The site on this target, a DUF2958 domain-containing protein from Campylobacterales, mixes aromatic and aliphatic side chains with charged ones. A minibinder has to cover greasy surface, which gains from shedding water, without stranding the charges nearby.

Target sequence: MELIPKEIKEQIPKLYDTEDQKDPIVFCKLFLDGWTWFITELSIDGDICFGYVVSPFCEGELGYFFLSELNALKNPLKLGIELDEHFTPVPLSKIKKTS

Starting binder, 86 residues: QERSENSRSYFGPFYFYDDPEDGRVYKIVAIEIGGKYIVEIKDEYGNEEIYVLKNEDEMLKKRKEIVKDLQELEEEYLKYREEEEQ

Predicted starting complex, target first:
């Protein structure tokens, strides 16, 4: 199953395209339990993301992650990571202010 | 690239491979700091393992190896659960 629809993937900048931006746009939000992945960049092949990750281990970190790994993950209740369908693109600064 | 020269983190997914009541959650990070290439694994109980690798390729290879090992343990656990429920 595809975590991010094609129409959303096409809107996401390529890796490093927002490197010079102080406040890049977050285009989508993935979540499971206490983990949230906010995505600002996506590789050309669609597997490597750059973004902001909130987890039980930290209040937020910028980094890279793999959609293929996220797509394979199930919690003990056999629930997978989901796209927040109510999320609309916002500047990263708005995400950081509410955390 | 500037991101990789200062520091870079690859966040792993979390995994549960034991009974849901005793399951474990892992955070797996590969990061370059000060010319060192590090893979760190933390669980929710405060236990951690740290690996220092020679370069970025070996660091990413080690991280992928760890993720694969955890995925295999989770798969075995799910298979065991299905056999127990019959």
């Amino acid at each position: 199953m595809e975590l991010i629809p094609k129409e959303i993937k096409e809107q996401i900048p390529k890796l490093y395209d927002t490197e010079d931006q102080k406040d890049p746009i977050v285009f989508c939000k993935l979540f499971l339990d206490g983990w949230t992945w906010f995505i600002t960049e996506l590789s050309i092949d669609g597997d490597i993301c750059f973004g902001y990750v909130v987890s039980p281990f930290c209040e937020g970190e910028l980094g890279y992650f793999f959609l293929s790994e996220l797509n394979a993950l199930k919690n003990p209740l056999k629930l997978g990571i989901e796209l927040d369908e109510h999320f609309t693109p916002v500047p990263l600064s708005k995400i950081k202010k509410t955390s | 690239q500037e991101r990789s020269e200062n520091s870079r983190s690859y966040f792993g997914p979390f995994y549960f491979y034991d009974d849901p009541e005793d399951g474990r959650v892992y955070k797996i990070v590969a990061i370059e700091i000060g010319g060192k290439y590090i893979v760190e694994i933390k669980d929710e109980y405060g236990n951690e393992e740290i690996y220092v690798l020679k370069n970025e390729d070996e660091m990413l290879k080690k991280r992928k190896e760890i993720v694969k090992d955890l995925q295999e343990l989770e798969e075995e656990y799910l298979k065991y659960r299905e056999e127990e429920e019959q």

All structures and outcomes here are computed, so a change in binding is a prediction and never a measurement. Every swap is in the binder, and each design is made from and compared with the working design, the best so far.

## Design 1

What does Y10L + K27Y + K42S do to the starting binder?

Result: It is predicted to be very harmful, and no reliable pose emerges. Beforehand, binder Tyr10 lies against target Tyr64 and Phe66, and Lys42 against target Phe57. Binder Lys27 touches target Trp35 and Phe57 while pairing with Glu61. Tyrosine cannot form that salt bridge, which may contribute.

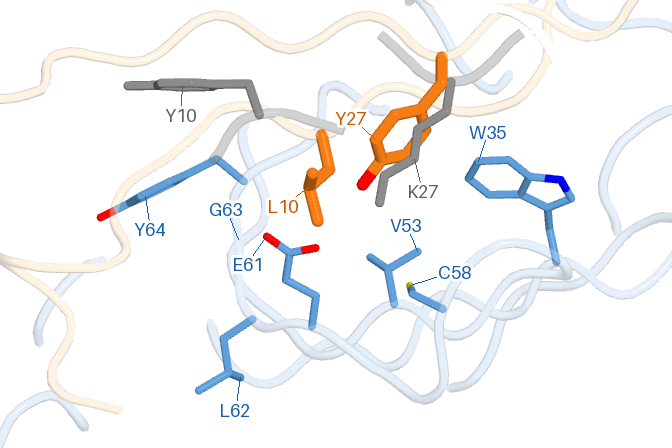
K27Y + Y10L near target Trp35, Glu61 and Tyr64, with old side chains gray, new ones orange and target residues blue. Throughout, dashed lines are the polar contacts of just the one model drawn; the text goes by what most predictions agree on, which may be fewer bonds.

## Design 2

How does F11L + E74Q fare?

Result: It comes out ahead in the prediction and becomes the working design. In the binder's first strand, Leu11 gives up phenylalanine's contacts with target Val53 and Glu61 through Gly63. In its helix, Gln74 settles against target Leu73 and Lys74 and hydrogen-bonds to the backbone of Ala72 and Lys74. Unlike glutamate, the amide can donate hydrogen bonds, a possible source of the gain.

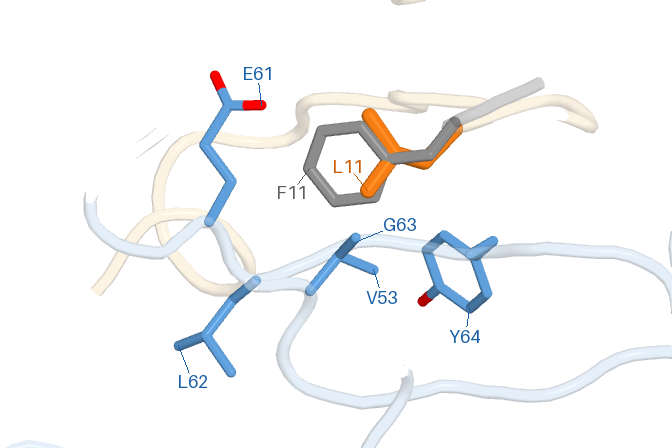
F11L beside target Val53 and Glu61 through Tyr64.

## Design 3

What about Y15I + F16H + R81K?

Result: The set is predicted to be harmless but no help, and is dropped. Binder positions 15 and 16 only graze target Leu73 to begin with. Lys81 loses arginine's contact and backbone hydrogen bond with target Pro76, apparently at little cost.

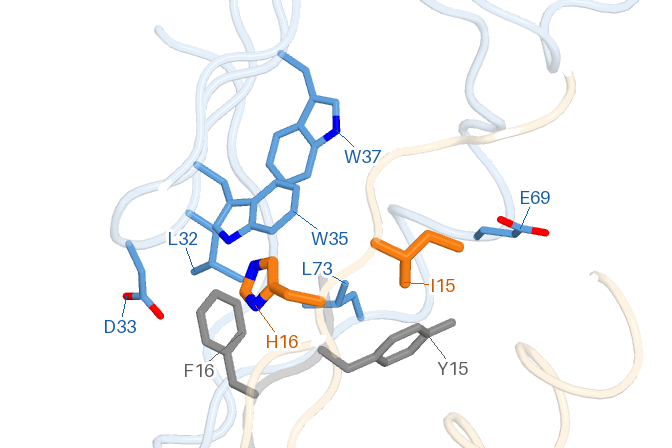
Y15I + F16H near target Trp35 and Leu73, with the old binder overlaid on the new pose.

## Design 4

Does L60M + L73A + R81L change anything?

Result: It outperforms in silico and is carried forward. Along the binder's helix, flexible Met60 reaches target Phe66, which leucine did not reliably do. Leu81 stays against target Pro76 without arginine's hydrogen bond, and binder position 73 makes no lasting contact either way. Added nonpolar contact may explain the gain.

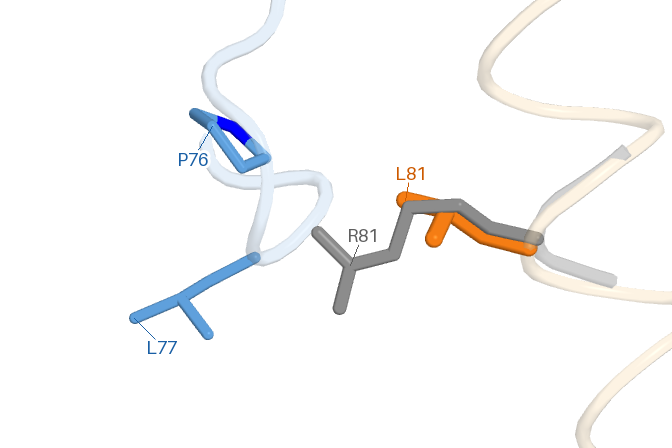
R81L beside target Pro76 and Leu77.

## Design 5

Where does Y26H + R63L lead?

Result: It falls far behind in the prediction, with no trustworthy pose. Binder Tyr26 only skims target Trp35 and Phe57, whereas Arg63 rests on target Phe66 and forms a salt bridge with Glu69. Leucine's lack of charge is the likelier problem, though histidine could disturb the binder's sheet.

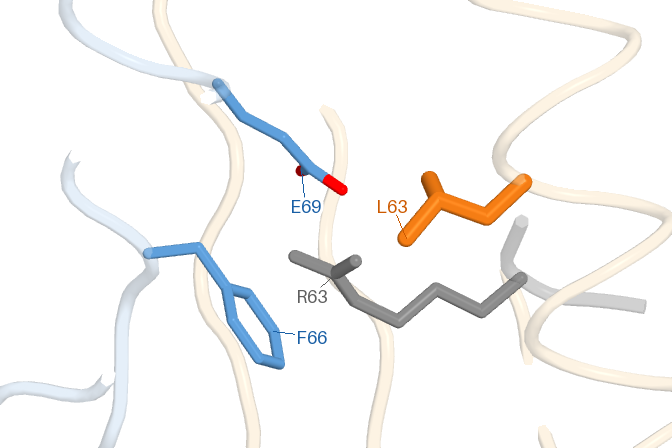
R63L beside target Phe66 and Glu69.

## Design 6

What follows from Y10I + G23V + K27R?

Result: The trio is predicted to be helpful and gives the new working design. The pose shifts, and binder position 10 leaves target Tyr64 and Phe66 for Trp35, Val53 and Glu61. Isoleucine's branched side chain suits a strand and this largely greasy patch. Binder Arg8 and Ile10 take over backbone pairing with target Tyr64 from positions 9 and 11, and Arg8 gains a salt bridge to target Glu61. Binder Arg27 keeps lysine's contacts, while Val23 makes no stable ones.

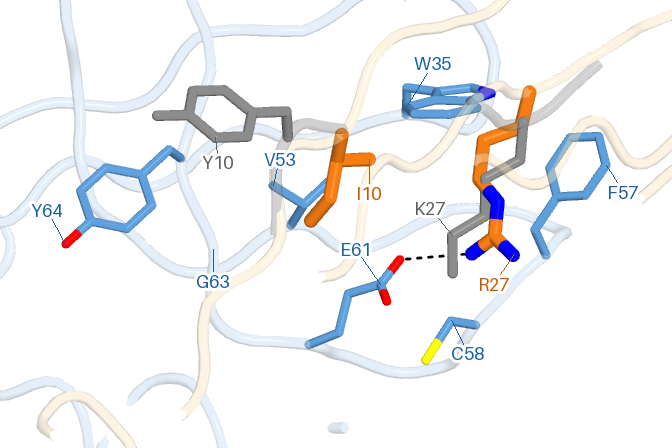
Y10I + K27R near target Trp35, Val53, Glu61 and Tyr64, with the old binder overlaid on the new pose.

## Design 7

How about F14M + K42I + L78Y?

Result: It underperforms in silico and is set aside. Binder Met14 and Ile42 keep their predecessors' contacts with target Leu73 and Phe57, and Tyr78 adds hydrogen bonds to the backbone of target Lys74 and Asn75. Binder Ile10 leaves target Trp35, however, and Leu81 leaves Pro76, perhaps outweighing the additions.

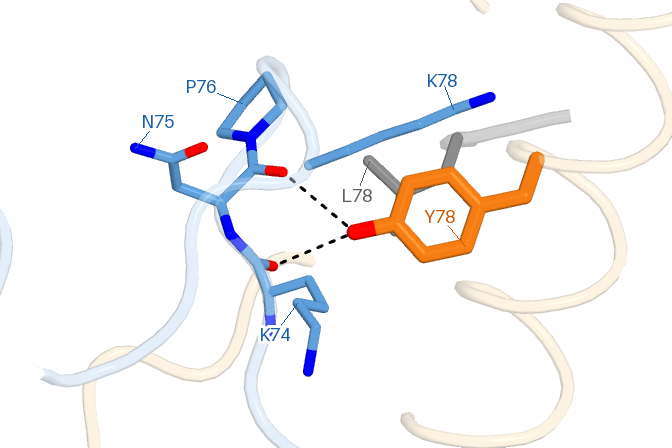
L78Y beside target Lys74, Asn75, Pro76 and Lys78.

## Design 8

What happens with D43Y + L78A + E82F?

Result: The prediction puts it behind. Binder positions 43 and 78 lose their faint contacts, and Phe82 cannot replace glutamate's salt bridge with target Lys78. That lost charge pair may matter, though binder Ile10 and Leu81 also lose contacts again.

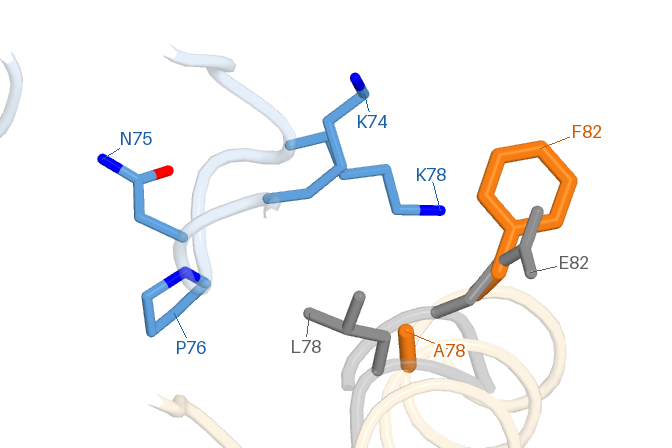
L78A + E82F near target Pro76 and Lys78.

## Design 9

What is the effect of V25A + R27A + R63L?

Result: A large harm is predicted. Binder Ala25 hardly reaches target Phe57, which valine covered. Binder Ala27 still touches target Trp35 and Phe57 but cannot pair with Glu61, and Leu63 loses target Phe66 and Glu69. Both designs with R63L drop steeply, which implicates it without isolating it.

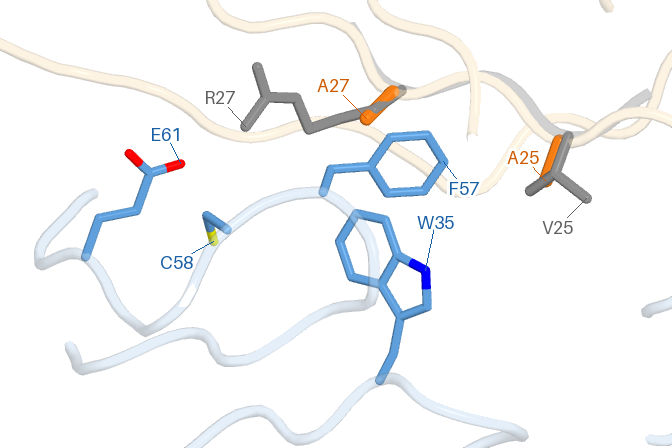
R27A + V25A near target Trp35, Phe57 and Glu61.

## Design 10

Does L11F + R27K + L78E shift the balance?

Result: It comes out about level in the prediction, so the working design stays. Binder Lys27 preserves the salt bridge with target Glu61, suggesting that either positive side chain serves. Binder Phe11 adds target Phe66 to its contact with Glu69, while Glu78 gives up only glancing contacts.

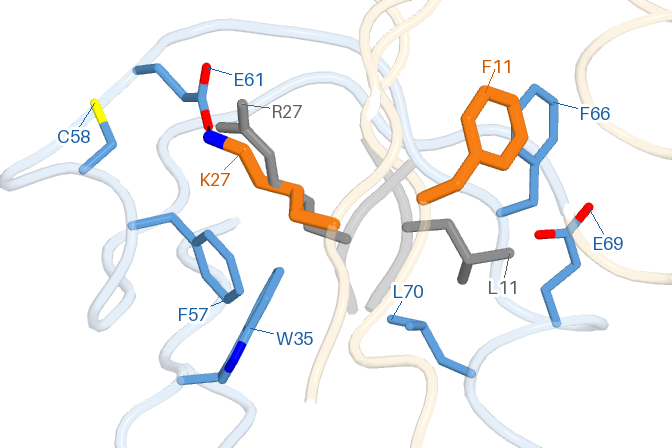
R27K + L11F near target Trp35, Glu61, Phe66 and Glu69.

## Design 11

What comes of R3V + P13V + Y15T?

Result: It underperforms in silico, and the pose shifts. Binder Val3 loses arginine's salt bridge to target Glu41 and its contacts with Tyr16, Glu19 and Phe50. Binder position 13, in a loop, moves from target Leu32, Trp35 and Trp37 to Glu69 and Leu73. Binder Thr15 lacks tyrosine's hydrogen bond to target Asp33 and its contacts with Asn75 and Pro76. Any of these losses could be responsible.

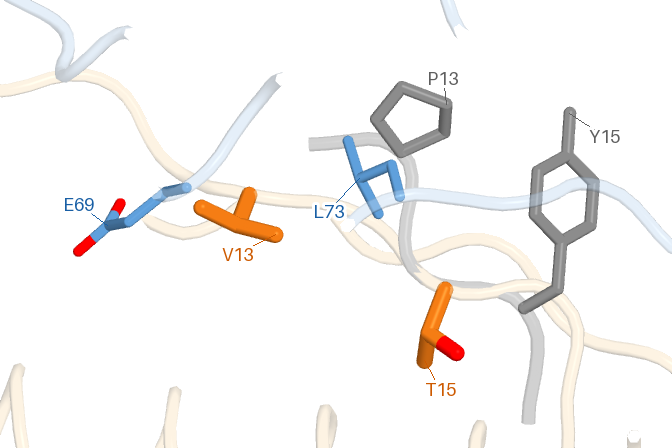
P13V + Y15T near target Glu69 and Leu73, with the old binder overlaid on the new pose.

## Design 12

How does I10R + L11F + E82D compare?

Result: It is predicted to be harmful. In a shifted pose, binder Arg10 pairs with target Glu61 as Arg8 lets go, and isoleucine's contacts with target Trp35 and Val53 vanish. Binder Phe11 moves from target Glu69 to Tyr64 and Phe66, and Asp82 keeps the bridge to target Lys78. Losing greasy contact for no extra salt bridge is a plausible cause.

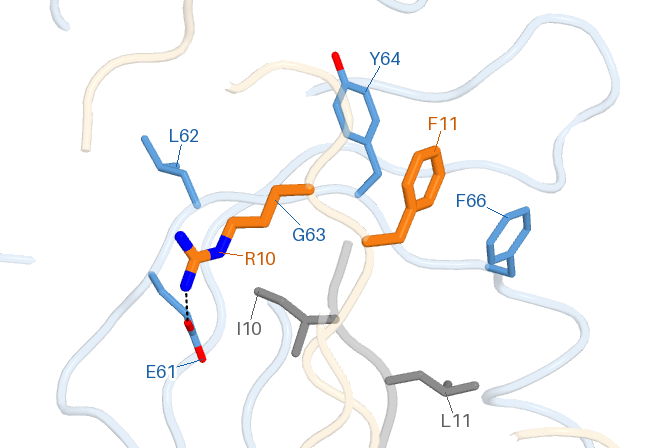
I10R + L11F near target Glu61, Tyr64 and Phe66, with the old binder overlaid on the new pose.

## Design 13

What does R8E + S9N bring?

Result: This pair comes out behind in the prediction. Binder Glu8 keeps the backbone bond to target Tyr64 but puts a negative charge near Glu61, probably turning attraction into repulsion. Binder Asn9 touches target Tyr64 more lightly than serine does.

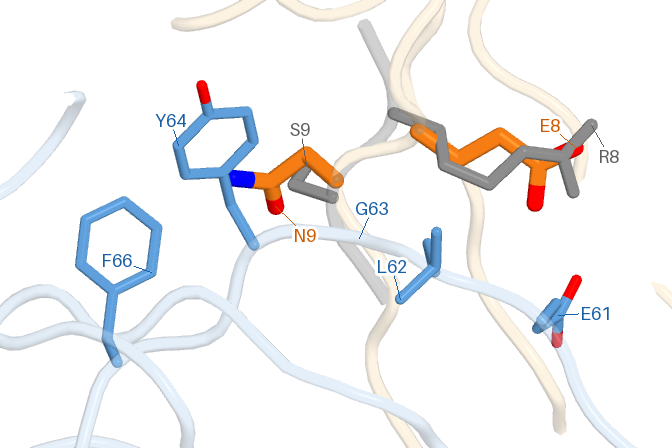
R8E + S9N near target Glu61, Tyr64 and Phe66.

## Design 14

And R3S + S9D + D43V?

Result: It underperforms badly in silico. Binder Ser3 loses all of arginine's contacts, including the bridge to target Glu41. Binder Asp9 only brushes target Tyr64 and adds negative charge near an acidic surface, while position 43 remains marginal to target Phe57. Both designs lacking Arg3 decline, so it probably matters.

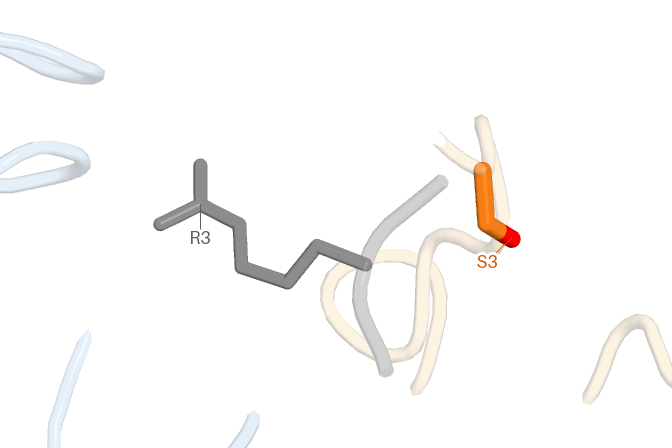
R3S, with the old binder overlaid on the new pose and no target residue close enough to draw.

## Design 15

How does F14M + K42F + Q74Y turn out?

Result: These swaps are predicted to be harmful. Binder positions 14 and 42 still meet target Leu73 and Phe57, and Tyr74 trades glutamine's light contacts for a hydrogen bond to the backbone of target Asn75. As in design 7, which shares F14M, the binder loses contacts with target Trp35 and Pro76, though the cause is unclear.

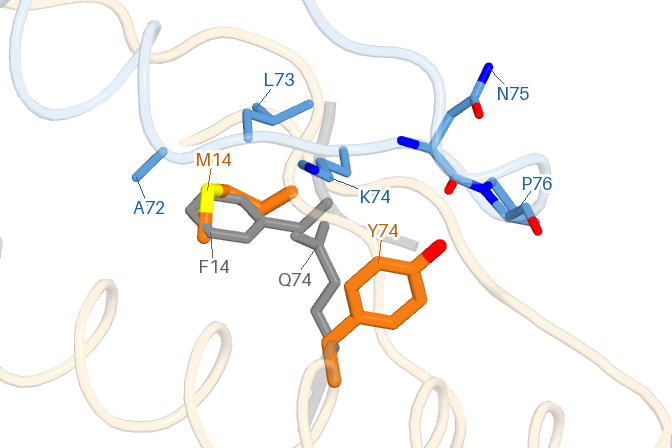
Q74Y + F14M near target Ala72 through Pro76.

## Design 16

What does S9A + Y17G + K42A do?

Result: It comes out ahead in the prediction and becomes the working design. Binder Ala9 touches target Tyr64 less than serine does, position 17 makes no lasting contact either way, and Ala42 still meets target Phe57. Elsewhere, binder Arg3 gains target Tyr64, Ile10 gains Trp37 and Met60 regains Phe66, while some contacts with Pro76 go. Smaller side chains may let the binder settle differently, but the contacts give no clear explanation.

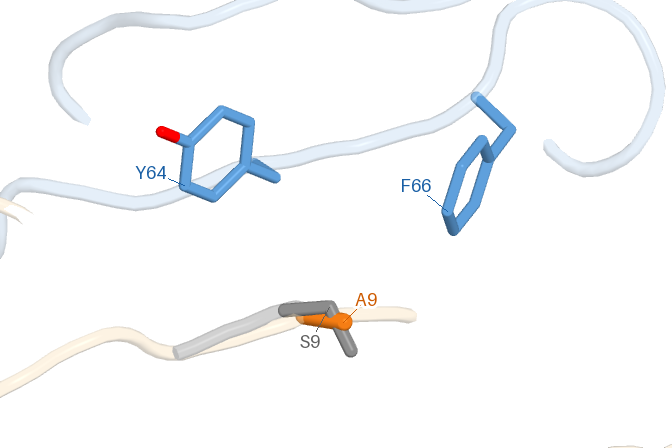
S9A beside target Tyr64 and Phe66.

## What the target wants

Design 16 is the best overall, far ahead of the start in the prediction and with a confidently modelled interface.

Final sequence: QERSENSRAILGPFYFGDDPEDVRVYRIVAIEIGGKYIVEIADEYGNEEIYVLKNEDEMMKKRKEIVKDLQEAQEEYLKYLEEEEQ

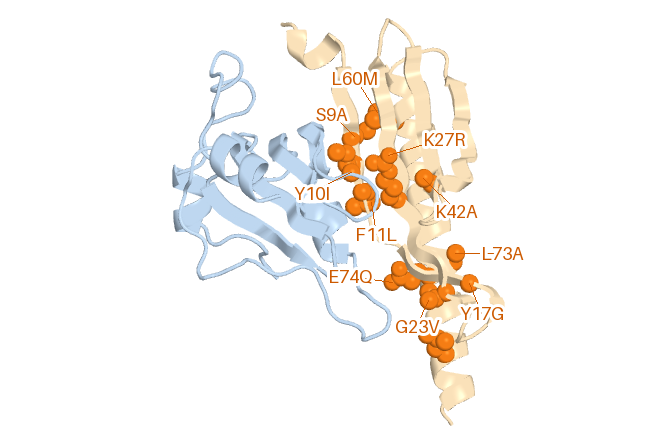
The final complex, with the target pale blue, the binder pale orange and side chains that differ from the start as orange spheres.

The predictions favor a binder strand that pairs with the backbone of target Tyr64, with a branched hydrophobic residue at binder position 10 against target Trp35, Trp37 and Val53. Around it, binder Pro13 covers target Leu32 and Trp35, Phe14 covers Leu73, Val25 covers Phe57 and Met60 covers Phe66. Alanine suffices at binder positions 9 and 42.

They also favor matched charges: binder Arg3 with target Glu41, binder Arg8 and an arginine or lysine at 27 with target Glu61, binder Arg63 with target Glu69, and an acid at binder 82 with target Lys78. Binder Tyr15 and Gln74 supply hydrogen bonds to target Asp33 and the Lys74 backbone.

Since swaps come in groups, each preference is an inference. The predictions argue most against removing the positive charges at binder positions 3, 27 and 63, and also against placing an acid near target Glu61 or trading greasy contact for a polar bond.